# Nanobody mutations against a phosphopantetheine-binding protein

Target, a phosphopantetheine-binding protein from Alteromonadaceae: MERQKTFERLVQALGDAMNLPDVEISENTKLVDDLEADSVDFATILMELEEVFEIEIPDNTGEKISDATLGQITDFILKLKHEA

Starting nanobody, numbered sequentially: QVQLQESGGGSVQAGGSLKLSCAASGRTDSILQMGWFRQAPGQDREFVATIFSAGVTYYADSVKGRFTISRDNAKNTGYLQMNSLKPEDTAVYYCAAADGYTIRGQKYFDYWGQGTQVTVSS

The two are predicted to dock like this:
């Protein structure tokens, strides 16, 4: 339940942070390749994730998530929440 | 196979409220997402709101703060509470459901109701 809800909140946050294409979404969906996120989107996404999940995201995270799936980002969020 | 039946439509004066219901039947345990779309005369069907199975919601900008989507998983029923209604909210409202995730892509919703008319007069 926590992981599924975190994934759904990630999807909500992405919809708020960027102009999402009309595609089907899963844990295997890639932020750049499938959702077409650009560098401006990354800054907005990271700020939205910090607010939504009440976490501090390291400054170099944009480079880490540029090739990530939504499932990997979900797991990253959960790790940060656990370490906080 | 999932069947959806809307109810709760009707006529109301501007500023009023309505609550729509969407009862799902059939193989409802596969539904990951429920949503509402609407279509005004002469217009394309447009996204209104969606709720995912764990309860996270997403709204079109035009209805944020006025509409609230919810669901009761035990009853397999979704709801759309519509407050502060405006004449431009007049439309046929369609309930939809999906076996997967999307945000507002109507082609990815697998199941659709017949629609319920909402009319808002000034």
């Amino acid at each position: 339940m926590e992981r599924q809800k975190t994934f759904e909140r990630l999807v909500q946050a992405l919809g708020d942070a960027m102009n999402l294409p009309d595609v089907e979404i899963s844990e295997n969906t890639k932020l750049v390749d499938d959702l077409e996120a650009d560098s401006v989107d990354f800054a907005t996404i990271l700020m939205e994730l910090e607010e939504v999940f009440e976490i501090e995201i390291p400054d170099n995270t944009g480079e880490k998530i540029s090739d990530a799936t939504l499932g990997q980002i979900t797991d990253f969020i959960l790790k940060l929440k656990h370490e906080a | 196979q999932v069947q959806l039946q809307e109810s709760g439509g009707g006529s109301v004066q501007a500023g009023g409220s309505l609550k729509l219901s969407c009862a799902a039947s059939g193989r409802t345990d596969s539904i990951l997402q429920m949503g509402w779309f609407r279509q005004a005369p002469g217009q394309d069907r447009e996204f209104v709101a969606t709720i995912f199975s764990a309860g996270v919601t997403y709204y079109a900008d035009s209805v944020k703060g006025r509409f609230t989507i919810s669901r009761d998983n035990a009853k397999n029923t979704g709801y759309l509470q519509m407050n502060s209604l405006k004449p431009e909210d007049t439309a046929v409202y369609y309930c939809a459901a999906a076996d997967g995730y999307t945000i507002r892509g109507q082609k990815y919703f697998d199941y659709w109701g017949q629609g319920t008319q909402v009319t808002v007069s000034s």

All structures and binding outcomes here are computed; none is measured.

## Variant 1: Pro54 and Arg101

Problem: Binder Ala54 lies against target Gln4 and Lys5, its backbone hydrogen-bonding to Glu8. Binder Tyr101 hydrogen-bonds to target Gln4 and Glu8 and contacts Phe7 and Ile25. What happens with proline in place of Ala54 and arginine in place of Tyr101?

Solution: Predicted affinity is far lower, with no reliable pose. Proline lacks a backbone NH and arginine brings charge to a partly hydrophobic site, so either could be responsible. The starting design stays.

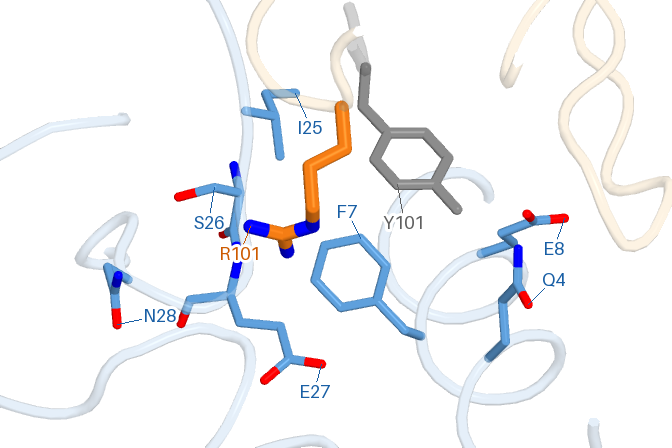
Arginine in place of Tyr101, laid onto the earlier pose near target Phe7, Glu8 and Ile25, with the old side chain gray, the new orange and the target blue. These views use one predicted model apiece and draw its polar contacts as dashes; the text follows the consensus of the predictions, so the two can differ.

## Variant 2: Ala105

Problem: Binder Gly105 grazes target Asp22. What does alanine in place of Gly105 do?

Solution: Predicted binding is essentially unchanged. Alanine rests against Asp22, apparently adding little, and is not kept.

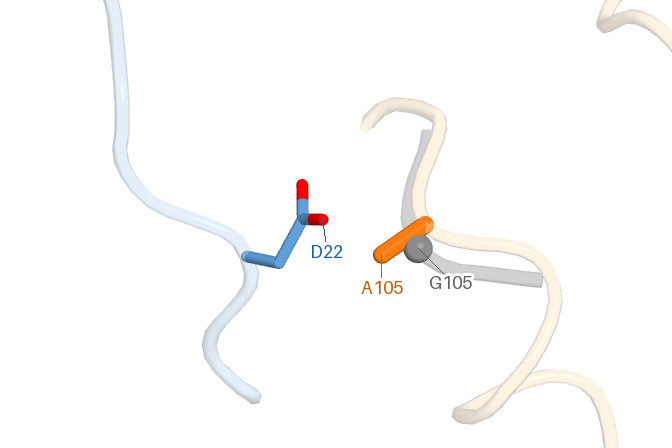
Alanine in place of Gly105, beside target Asp22.

## Variant 3: Tyr100 and Ile104

Problem: Binder Gly100 brushes target Glu24, and binder Arg104 brushes target Asn19, Leu20 and Asp22. How do tyrosine in place of Gly100 and isoleucine in place of Arg104 fare?

Solution: The variant underperforms in silico and is dropped. Tyrosine meets Glu24, but isoleucine makes no lasting contact. Removing a positive charge beside this acidic loop may contribute.

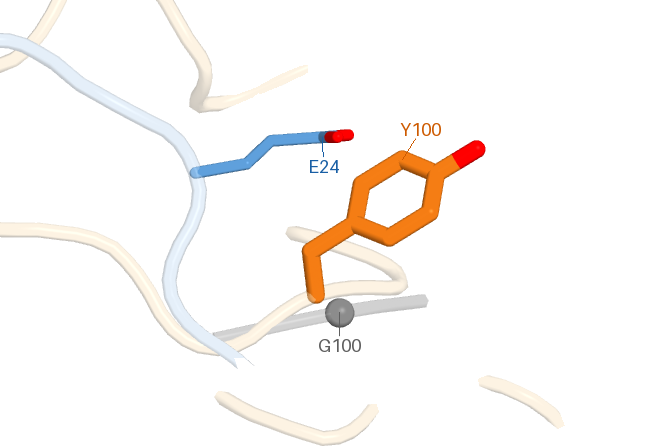
Tyrosine in place of Gly100, beside target Glu24.

## Variant 4: Trp102

Problem: Binder Thr102 hydrogen-bonds to the backbone of target Val23. What follows from tryptophan in place of Thr102?

Solution: Predicted binding is reduced, so threonine stays. Tryptophan covers Val23 and Glu24, but the hydrogen bond disappears and binder Tyr108 leaves Glu24. Bulk seems a poor substitute for the hydroxyl.

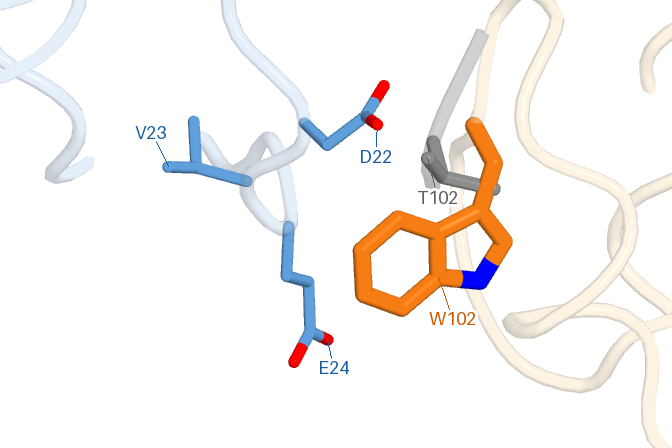
Tryptophan in place of Thr102, with target Asp22, Val23 and Glu24.

## Variant 5: Met52, His58 and Arg108

Problem: Binder Phe52 contacts target Glu8 and Val11, Tyr58 hydrogen-bonds to the target's Gly15 backbone, and Tyr108 lies along target Asp22 to Glu24. What about methionine in place of Phe52, histidine in place of Tyr58 and arginine in place of Tyr108?

Solution: The combination is predicted to be damaging and is discarded. Methionine keeps the same partners, histidine loses Gly15, and arginine forms a salt bridge with Asp22. Their effects cannot be separated.

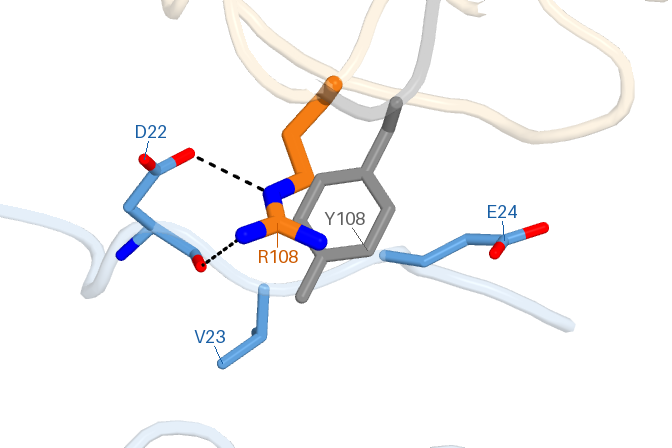
Arginine in place of Tyr108, with target Asp22, Val23 and Glu24.

## Variant 6: Trp52, Arg53 and Thr100

Problem: Binder Phe52 contacts target Glu8 and Val11, Ser53 hydrogen-bonds to target Gln4 and Glu8, and Gly100 skims target Glu24. How do tryptophan in place of Phe52, arginine in place of Ser53 and threonine in place of Gly100 fare?

Solution: Predicted affinity is higher, making this the best design so far. Tryptophan also reaches Gln12, arginine rests on Gln4 while its backbone bonds to Glu8, and threonine meets Glu24. Broader coverage may explain the shared gain.

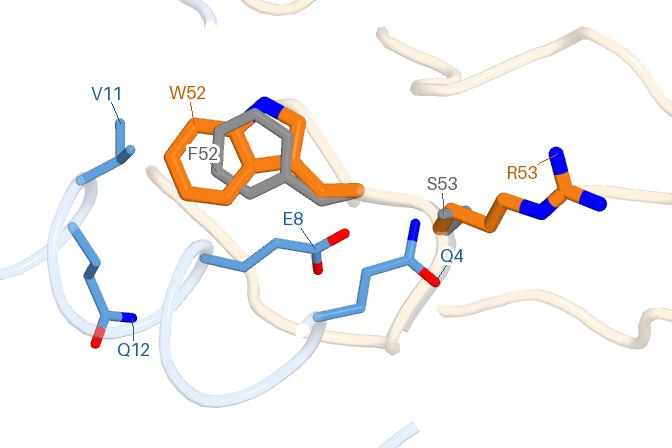
Tryptophan in place of Phe52 and arginine in place of Ser53, with target Gln4, Glu8, Val11 and Gln12.

## Variant 7: Arg55, Val58 and Ile102

Problem: Binder Gly55 grazes target Glu8, while Tyr58 and Thr102 hydrogen-bond to the target backbone at Gly15 and Val23, respectively. What comes of arginine in place of Gly55, valine in place of Tyr58 and isoleucine in place of Thr102?

Solution: Predicted binding is sharply reduced, the pose is uncertain, and all are dropped. Losing the hydroxyls or glycine's flexibility could be the cause.

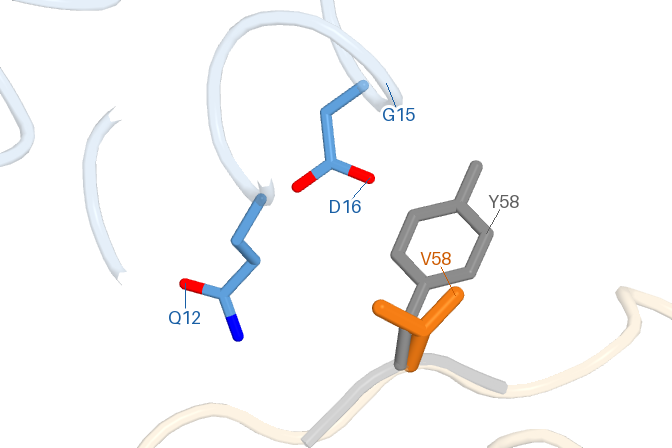
Valine in place of Tyr58, laid onto the earlier pose near target Gln12, Gly15 and Asp16.

## Variant 8: Ile100

Problem: Binder Thr100 sits against target Glu24. What does isoleucine in place of Thr100 do?

Solution: It underperforms badly in silico, so threonine remains. Isoleucine still meets Glu24, but binder Trp52 loses target Gln12, Tyr58 loses its packing against Gly15, and Thr102 its bond to Val23. A larger, nonpolar group beside glutamate may shift the whole fit.

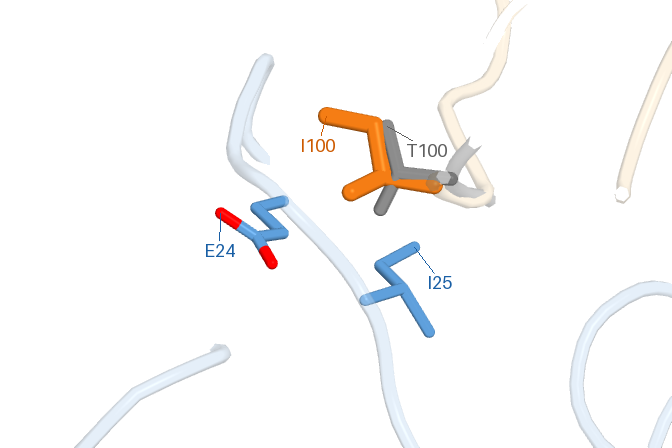
Isoleucine in place of Thr100, with target Glu24 and Ile25.

## Variant 9: Ala105

Problem: Binder Gly105 still only skims target Asp22. How does alanine in place of Gly105 fare in the best design so far?

Solution: This time predicted affinity is lower, and glycine stays. Alanine's backbone bonds to Asp22, but binder Trp52 and Thr57 lose target Gln12, and Val56 loses Arg9. A mutation tolerated earlier apparently depends on its surroundings.

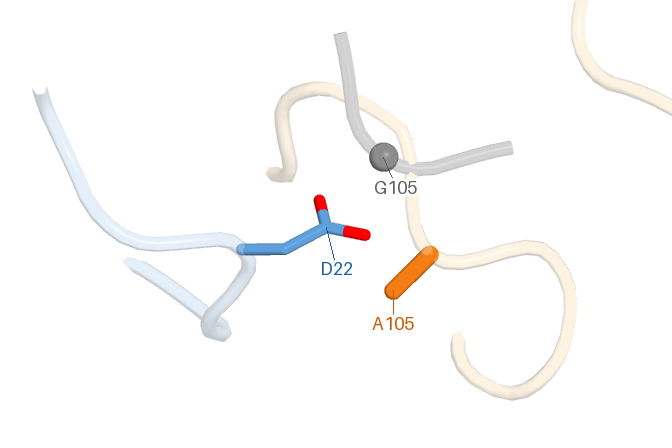
Alanine in place of Gly105, next to target Asp22.

## Variant 10: Arg54

Problem: Binder Ala54 nestles against target Gln4, Lys5 and Glu8. What happens with arginine in place of Ala54?

Solution: The mutation is predicted to be severely damaging and is dropped. No dependable pose emerges, probably because a long side chain cannot fit so close to the helix.

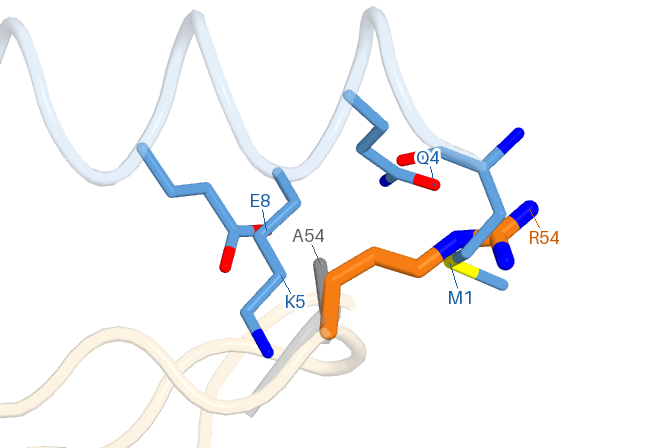
Arginine in place of Ala54, laid onto the earlier pose near target Gln4, Lys5 and Glu8.

## Variant 11: Phe58 and Ile100

Problem: Binder Tyr58 bonds to the target's Gly15 backbone, and Thr100 contacts target Glu24. What about phenylalanine in place of Tyr58 and isoleucine in place of Thr100?

Solution: Predicted binding is reduced, and neither is kept. Phenylalanine trades Gly15 for Gln12, while isoleucine stays on Glu24. Isoleucine alone does more predicted harm, so phenylalanine need not be at fault.

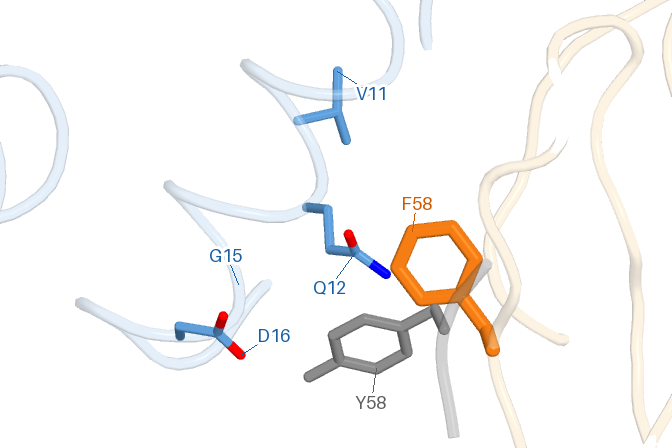
Phenylalanine in place of Tyr58, near target Gln12 and Gly15.

## Variant 12: Glu55 and Phe101

Problem: Binder Gly55 brushes target Glu8, while Tyr101 hydrogen-bonds to target Gln4 and Glu8. How do glutamate in place of Gly55 and phenylalanine in place of Tyr101 fare?

Solution: The pair underperforms in silico and is set aside. Phenylalanine loses those bonds but reaches target Val11. Glutamate hardly contacts Glu8 and may be repelled by it, though neither mutation is isolated.

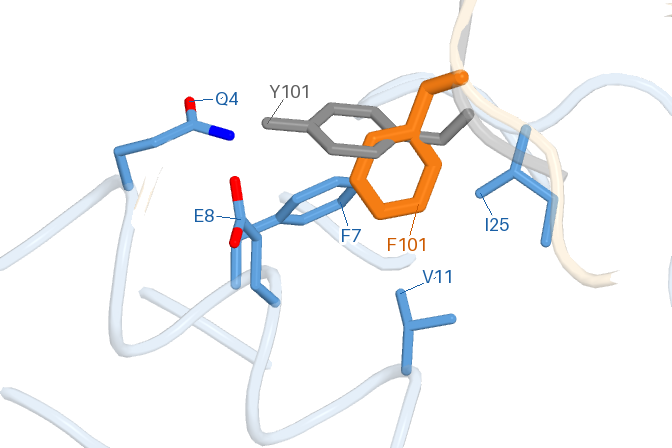
Phenylalanine in place of Tyr101, with target Phe7, Glu8, Val11 and Ile25.

## Variant 13: Lys54

Problem: Binder Ala54 contacts target Gln4, Lys5 and Glu8. What does lysine in place of Ala54 do?

Solution: Predicted affinity is much lower, without a credible pose, so alanine stays. As with arginine, crowding or repulsion from Lys5 may outweigh any attraction to Glu8.

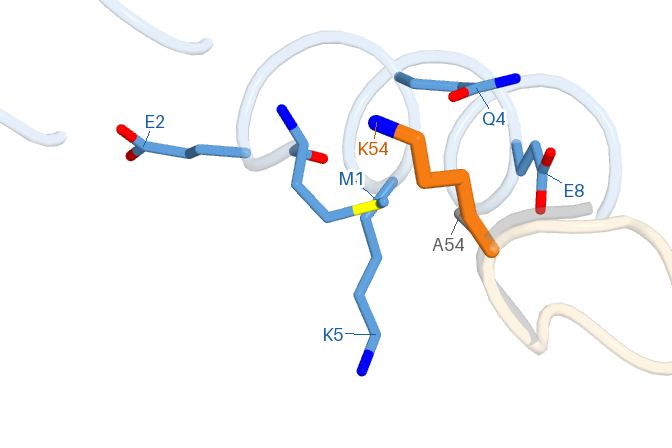
Lysine in place of Ala54, laid onto the earlier pose near target Gln4, Lys5 and Glu8.

## Variant 14: Pro56 and Leu103

Problem: Binder Val56 touches target Glu8, Arg9 and Gln12, and Ile103 touches target Val11 and Leu20. What follows from proline in place of Val56 and leucine in place of Ile103?

Solution: Predicted binding is greatly reduced, no pose is trustworthy, and both are dropped. Proline may distort the binder's CDR2 loop, although leucine could contribute.

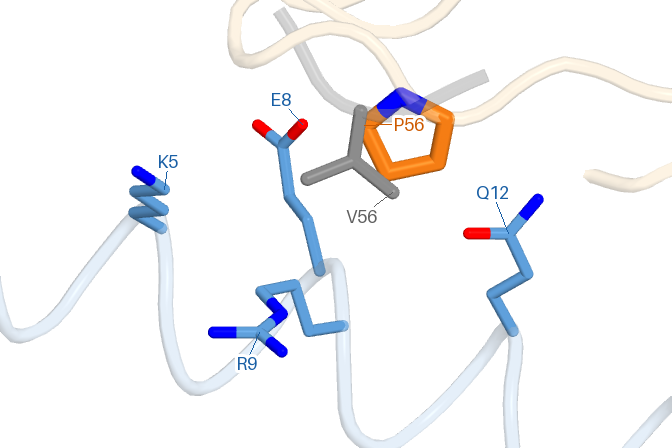
Proline in place of Val56, with target Glu8, Arg9 and Gln12.

## Variant 15: Met101

Problem: Binder Tyr101 hydrogen-bonds to target Gln4 and Glu8, contacts Phe7 and pairs backbones with Ile25. What happens with methionine in place of Tyr101?

Solution: The mutation is predicted to be advantageous and joins the best design so far. Methionine gives up the side-chain hydrogen bonds, keeps the backbone pairing and contacts Phe7, Glu8 and Val11. Its flexible, nonpolar chain probably fits this patch better.

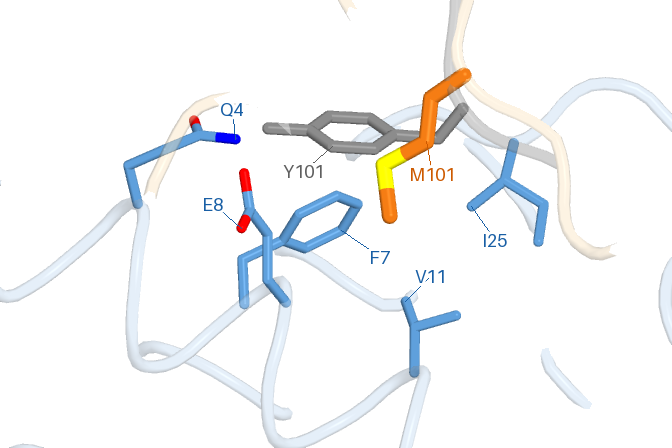
Methionine in place of Tyr101, with target Phe7, Glu8, Val11 and Ile25.

## Variant 16: Leu53, Ala56 and Tyr101

Problem: Binder Arg53's backbone bonds to target Glu8, Val56 spans target Lys5 to Gln12, and Met101 contacts target Phe7, Glu8 and Val11. What about leucine in place of Arg53, alanine in place of Val56 and tyrosine in place of Met101?

Solution: The variant strongly underperforms in silico and is discarded. Leucine keeps the backbone bond and tyrosine regains its hydrogen bonds, but alanine retains only Glu8. Thinner helix coverage probably compounds the loss of methionine.

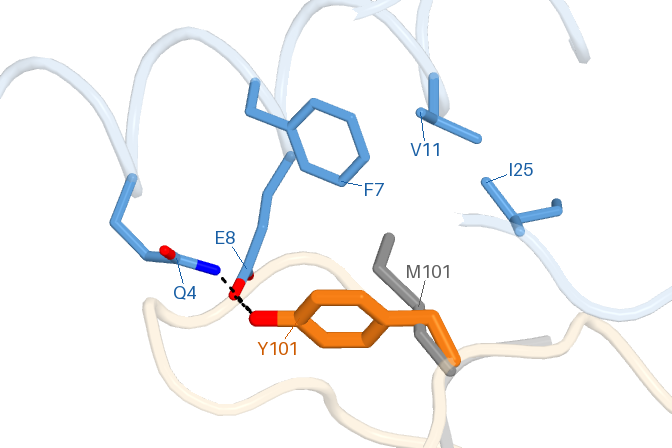
Tyrosine in place of Met101, with target Gln4, Phe7, Glu8 and Ile25.

## Variant 17: Glu54, Asp55 and Arg58

Problem: Binder Ala54 and Gly55 lie by target Glu8, and Tyr58 contacts target Gln12 and Gly15. How do glutamate in place of Ala54, aspartate in place of Gly55 and arginine in place of Tyr58 fare?

Solution: Predicted affinity is far lower, with no settled pose, and none is kept. Added bulk and negative charge beside Glu8 are plausible causes.

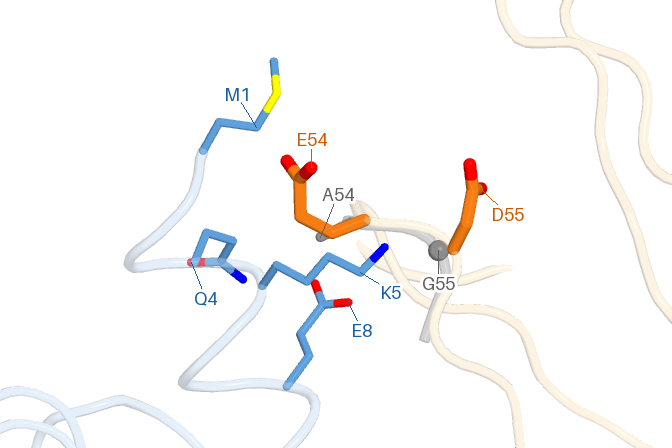
Glutamate in place of Ala54 and aspartate in place of Gly55, with target Gln4, Lys5 and Glu8.

## Variant 18: His58 and Lys108

Problem: Binder Tyr58 contacts target Gln12 and Gly15, while Tyr108 lies along target Asp22 to Glu24, bonding to Asp22's backbone. What comes of histidine in place of Tyr58 and lysine in place of Tyr108?

Solution: Predicted binding is improved, and both are kept. Histidine only grazes Gln12 and lysine has no stable partner, so their own contacts do not explain the gain. Binder Thr102 now hydrogen-bonds to Asp22 and Gly55's backbone to Glu8, suggesting that the loops settle differently.

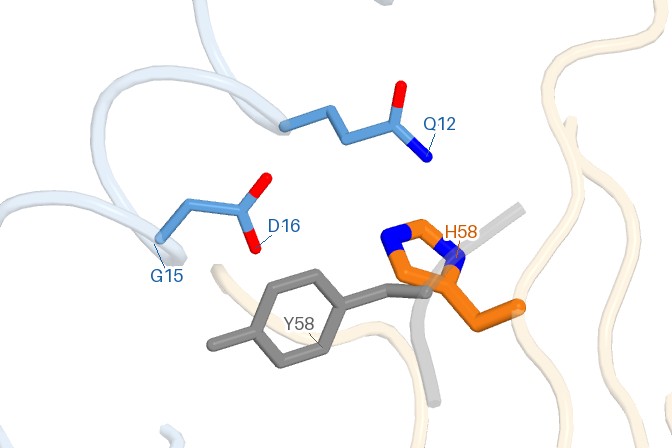
Histidine in place of Tyr58, near target Gln12, Gly15 and Asp16.

## The final design

Variant 18 is the best overall, with a confidently modelled interface and far higher predicted affinity than the start. It carries Trp52, Arg53, His58, Thr100, Met101 and Lys108.

Final sequence: QVQLQESGGGSVQAGGSLKLSCAASGRTDSILQMGWFRQAPGQDREFVATIWRAGVTHYADSVKGRFTISRDNAKNTGYLQMNSLKPEDTAVYYCAAADTMTIRGQKKFDYWGQGTQVTVSS

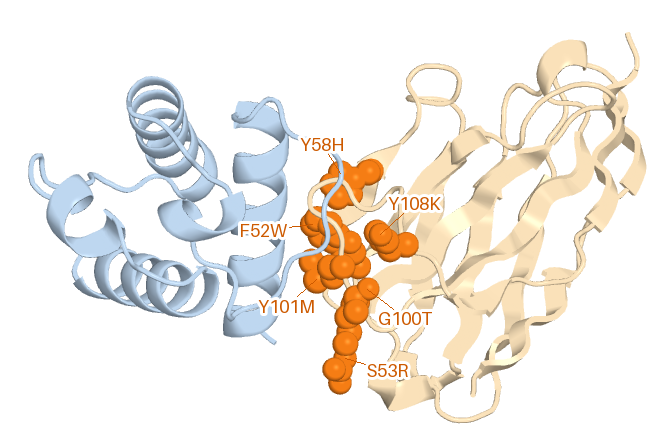
The final complex, with the target pale blue, the binder pale orange and the mutated side chains as orange spheres.

## What this target wants

On the target helix, the predictions favor a close CDR2 fit, with the backbone of binder residues 53 to 56 hydrogen-bonding to Glu8. That fit uses a small alanine at 54 and glycine at 55, flanked by tryptophan at 52 and valine at 56.

In CDR3, they favor nonpolar methionine at 101 against target Phe7, Val11 and Ile25, with small, polar threonines at 100 and 102 beside the acidic loop. Binder residues 103 to 107 surround target Asp22 with backbone hydrogen bonds, while Ile103 contacts target Leu14 and Arg104 bonds to the target backbone. The tyrosines at 58 and 108 appear dispensable.

The predictions disfavor long, charged side chains at 54, isoleucine at 100, tryptophan at 102 and, in one background, alanine at 105. Prolines and acidic residues at 54 to 56 also look risky, though they appear only alongside other mutations.